Designing a nanobody against a Deinococcus phospholipase

How does a binder grip a surface with so little side chain to hold? This site on a Deinococcus phospholipase combines an alanine-rich helical stretch with a short loop, exposed aromatic rings and a few charges. A nanobody must cover the nonpolar patches closely without stranding polar groups away from water. All structures and binding effects described here are computed, and none is measured.

The target sequence is: MNLKMILPAALLTLTLAACSSTQVPGADIQSGISAEDQALLQELEANQPEVAQSFREALKQSAEADGQIAIEPQNALMVSIALGSMSNYNSYYSRRGSYPQFNWGRDGCSAPGWVSTIFGDANSRFRNACNQHDFGYRNYRKFGMANEWNRLKIDSKFYSNMLSICSSNYAWYNPLRYACNKSAEAYHAAVRAAGWYHYY

The starting nanobody is: QVQLVESGGGLVQSGDSLRLSCTASGRIDSIISMGWYRQAPGKRRELVADIFSRSLTIYADSVKGRFTISRDNTKDTVYLQMNSLKPEDTAVYYCNAWDFRDKEDYWGKGTQVTVSS

Numbering is sequential along each chain rather than by an antibody scheme. Here, residues numbered 107 and above are the target's, and lower numbers are the binder's. Initially, the binder's CDR2 gathers around target W114, while CDR3 covers the S110–P112 loop and the helix from A190 to H198. Each variant is made from the incumbent, the best design so far, and compared with it.

Our model suggests that D29→F in CDR1, with S53→P and L56→I in CDR2, hinders recognition of the target. Originally D29 hydrogen-bonds to target Y197, S53 grazes the helical alanines and L56 rests on F119. Phenylalanine cannot keep that bond, and proline restricts the backbone, but without a reliable pose the cause is uncertain.

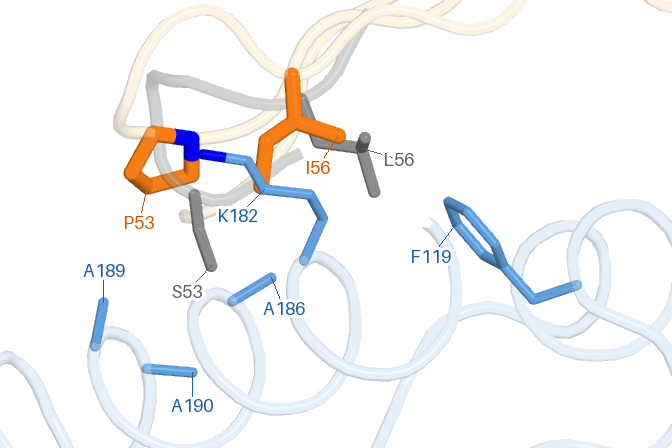
S53→P and L56→I overlaid on the earlier pose near target F119, A186, A189 and A190, with old side chains gray, new ones orange and target residues blue. In every panel, a dashed line is a polar contact in that particular model; some don't hold up in repeat predictions, and the text doesn't count them.

According to the prediction, L56→F and I58→V in CDR2, with F100→R in CDR3, make the binder worse at holding the target. The variant cannot be placed confidently. F100 normally covers target A190, V191, A194, G195 and H198, a largely nonpolar patch that may suit arginine poorly, though the other mutations could contribute.

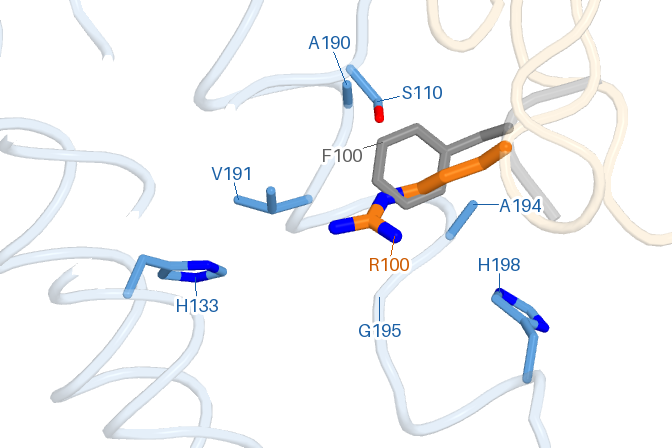
F100→R with target A190, V191, A194, G195 and H198.

Assuming the binder acquires W98→F, R101→Y and K103→Q, all in CDR3, the complex is expected to be less stable. These changes disturb W98 on the target loop, R101 on Y197 and the salt bridge from K103 to D107. No dependable pose shows which matters.

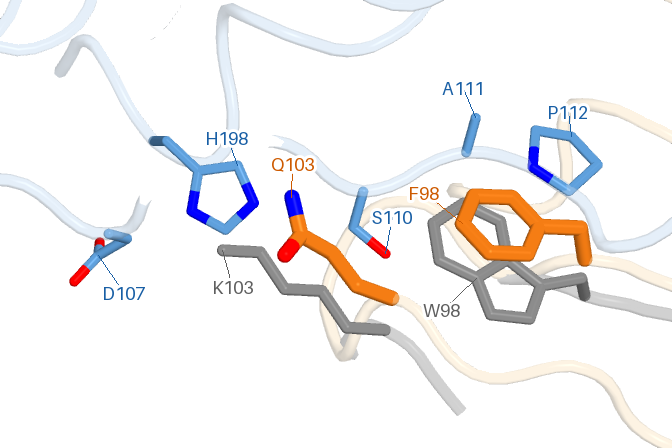
W98→F and K103→Q with target D107, S110, A111 and P112.

Our model suggests that F52→M in CDR2 greatly enhances recognition. Methionine keeps target P112, W114 and A186, gives up V115 and reaches A189 and A190. The pose shifts: binder I32, S33 and L56 gain contacts with A193, P112 and E185, respectively, while CDR3 loses its backbone hydrogen bonds to H198. A flexible chain probably fits this surface better than a rigid ring. This variant becomes the incumbent.

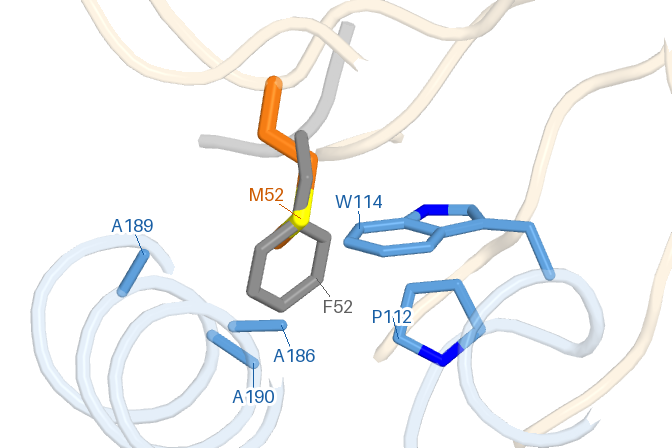
F52→M with target P112, W114, A186, A189 and A190, the earlier binder overlaid on the variant's pose.

According to the prediction, D29→E, I58→V and K103→Q make the binder better at holding the target. E29 loses the hydrogen bond to target Y197, V58 keeps W114 but leaves K182, and Q103 keeps the bond to S110 while packing there instead of on H198. These contacts do not explain the gain. All three mutations carry forward.

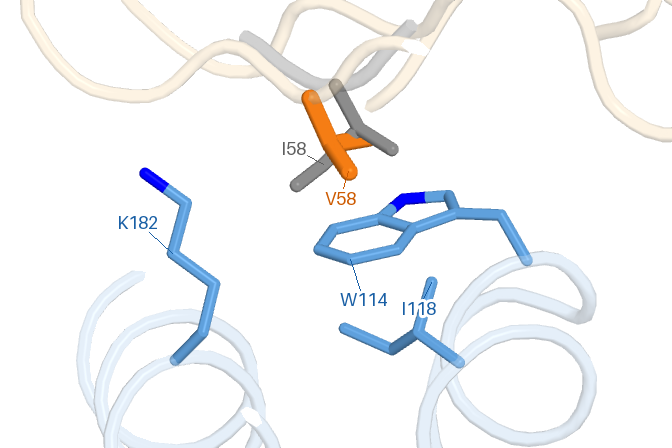
I58→V with target W114, I118 and K182.

Assuming the binder acquires D50→L, M52→W and L56→F in CDR2, the modelled complex is much less stable. L50 cannot hydrogen-bond to target W114, and binder S33 and Y37 also lose their bonds to it. W52 gains a bond to the A186 backbone but leaves A189, while F56 keeps leucine's partners. The added bulk may disrupt the fit around W114.

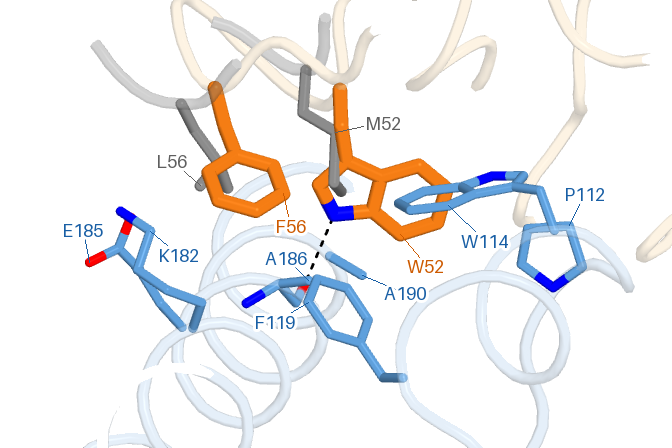
M52→W and L56→F with target P112, W114, K182, E185 and A186.

Our model suggests that E29→W, D50→H and S55→G greatly enhance recognition. Where glutamate only brushed target Y197, W29 lies against both W196 and Y197, plausibly burying more aromatic surface. H50 packs on W114 without aspartate's hydrogen bond. Position 55 has no lasting contact before or after, but neighboring R54 now meets A193 and R192, despite the latter's like charge. The three mutations enter the incumbent together, their separate contributions unresolved.

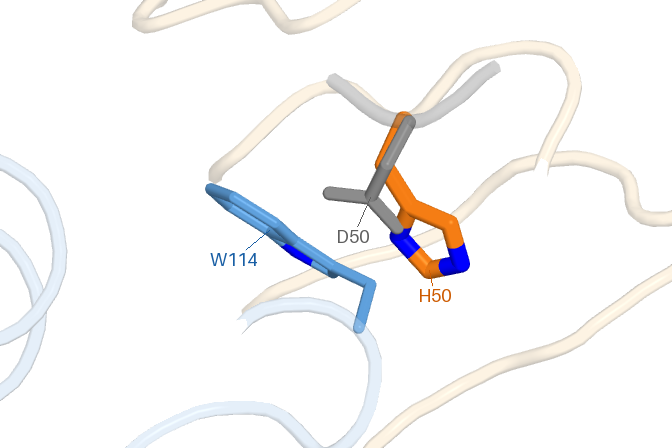
D50→H with target W114.

According to the prediction, L56→T makes the binder worse at holding the target. Leucine now spans target W114 and E185, whereas threonine reaches only E185, and binder V58 loses K182. The shorter, more polar side chain probably leaves the tryptophan less well covered.

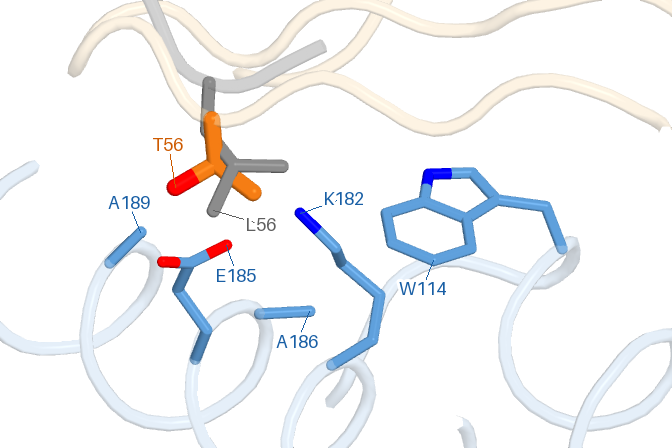
L56→T with target W114, K182, E185 and A186.

Assuming the binder acquires H50→D, the complex is predicted to be less stable. This reversal restores the hydrogen bond to target W114, yet binder L56 moves off W114 toward A186. Histidine therefore helps in this setting, perhaps because its ring packs well and avoids the cost of burying a carboxylate.

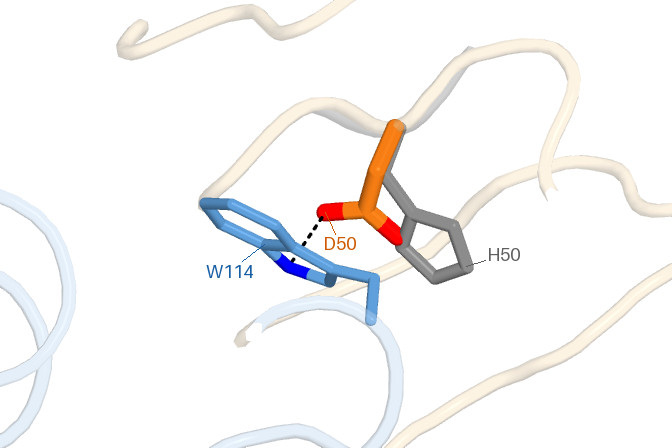
H50→D with target W114.

Our model suggests that L56→F alone severely hinders recognition. The ring keeps target W114 and E185 and adds K182 and A186. However, binder R54 loses its packing on R192 and A193, and T57 loses its backbone hydrogen bond to K182. The larger side chain seems to gain its contacts by displacing the rest of CDR2.

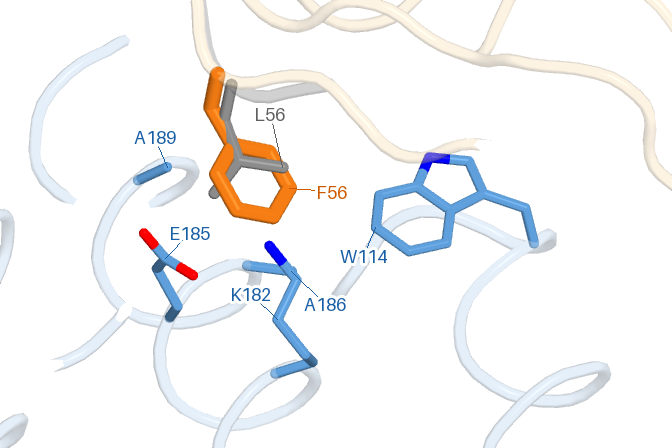
L56→F with target W114, K182, E185 and A186.

According to the prediction, S33→Y in CDR1, with L56→R and F100→Y, makes the binder much worse at holding the target. In the incumbent, little S33 touches target P112 and hydrogen-bonds to W114, where tyrosine may not fit. The other mutations add polarity at packing positions. With no trustworthy pose, these explanations remain tentative.

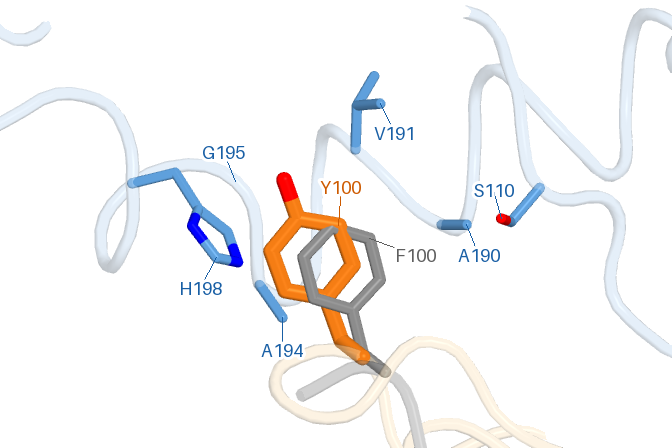
F100→Y with target A190, A194, G195 and H198.

Assuming the binder acquires S33→T, F100→V and D105→P, the computed complex is far less stable. Threonine adds a methyl beside target W114, valine offers the helix less surface than phenylalanine, and proline constrains CDR3 where D105 skimmed G113. The pose is too uncertain to single out a cause.

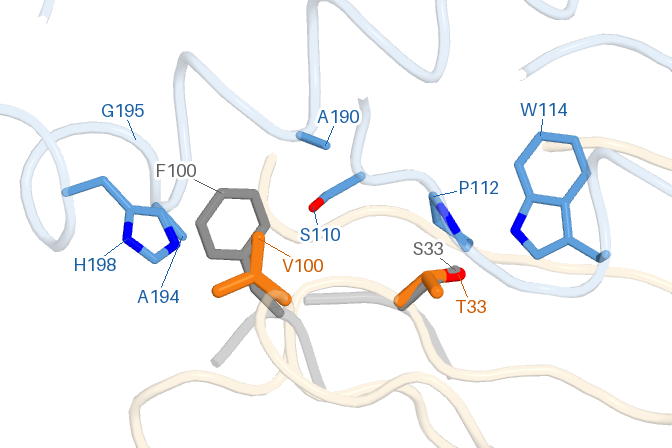
F100→V and S33→T overlaid on the earlier pose near target P112, W114, A190, A194 and H198.

Our model suggests that W29→F, L56→F and W98→Y strongly hinder recognition. F29 leaves target W196 and scarcely reaches Y197. Y98 retains A111 and P112 but trades packing on S110 for a hydrogen bond. F56 again accompanies loss of the T57 bond to K182. Since L56→F is unfavorable alone, the other mutations cannot be judged here.

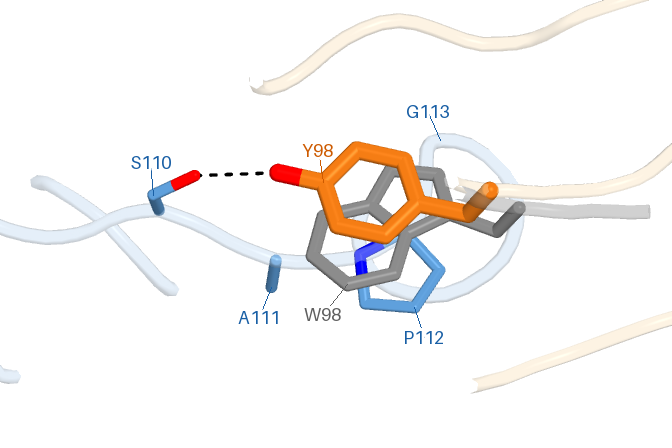
W98→Y with target S110, A111, P112 and G113.

According to the prediction, I32→L, L56→I and V58→P make the binder worse at holding the target. I56 keeps leucine's partners, but L32 loses target A193 and P58 loses K182. Binder M52 leaves P112 and R54 leaves the helix, losses that apparently outweigh new contacts from F100 to W196 and Y197.

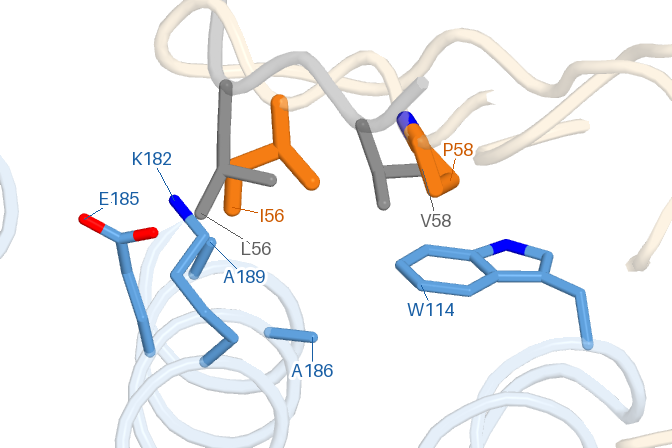
L56→I and V58→P with target W114, K182 and E185.

Assuming the binder acquires W29→F, R54→G and W98→Y, the complex is expected to be much less stable. F29 again loses target W196, and Y98 loses S110. Glycine removes the like-charge pairing with R192, but also the packing on R192 and A193. Shrinking all three side chains probably sacrifices too much buried surface.

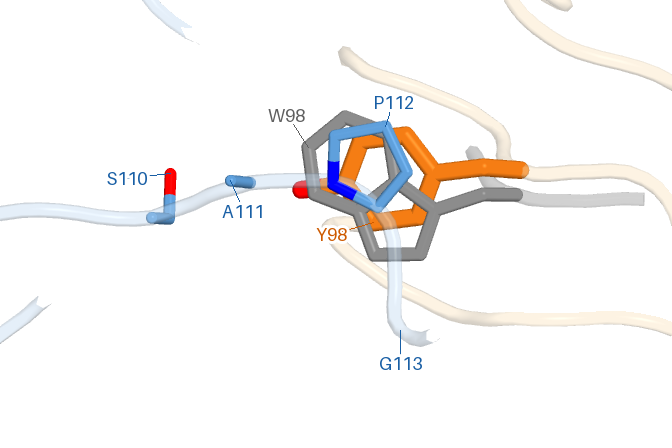
W98→Y with target S110, A111, P112 and G113.

Our model suggests that T57→V, W98→R and F100→L greatly hinder recognition. No credible pose emerges. T57 bonds to target K182 through its backbone, which valine could in principle preserve, so losing the CDR3 rings that cover the loop and helix is a plausible, unproven cause.

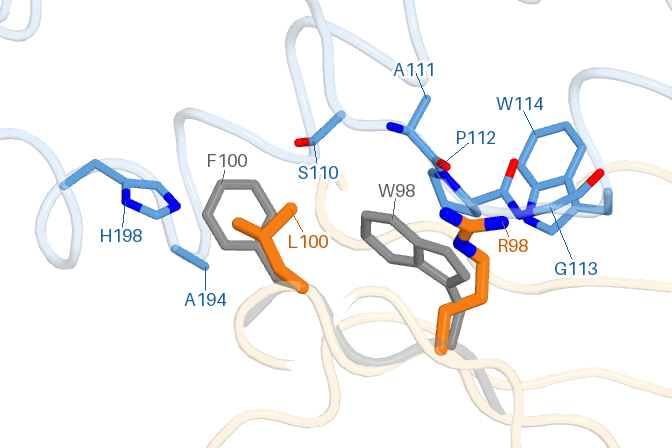
F100→L and W98→R overlaid on the earlier pose near target S110, A111, P112, A194 and H198.

The best design overall carries D29→W, D50→H, F52→M, S55→G, I58→V and K103→Q. It is predicted to bind far better than the start, with a confidently modelled interface.

Its sequence is: QVQLVESGGGLVQSGDSLRLSCTASGRIWSIISMGWYRQAPGKRRELVAHIMSRGLTVYADSVKGRFTISRDNTKDTVYLQMNSLKPEDTAVYYCNAWDFRDQEDYWGKGTQVTVSS

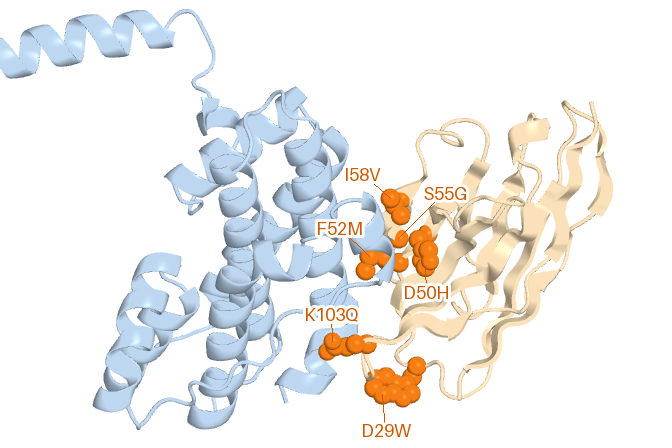
The final complex, with the target pale blue, the binder pale orange and side chains that differ from the start as orange spheres.

The predictions favor a close, mostly nonpolar fit around target W114 and the neighboring alanines. Single mutations give the firmest guidance: flexible methionine at binder position 52, histidine rather than aspartate at 50, and leucine at 56, where threonine seems too small and phenylalanine too bulky. Binder S33, Y37, L47 and V58 complete the enclosure of W114.

Evidence elsewhere comes from combined mutations. It favors large aromatics on the binder: W29 against target W196 and Y197, W98 on the S110–P112 loop, and F100 along the helix. It also supports keeping S33 small and retaining I32 and R54 against A193. The predictions discourage shrinking those rings, putting charges on the nonpolar patches, and gaining a contact or hydrogen bond at the expense of the surrounding fit.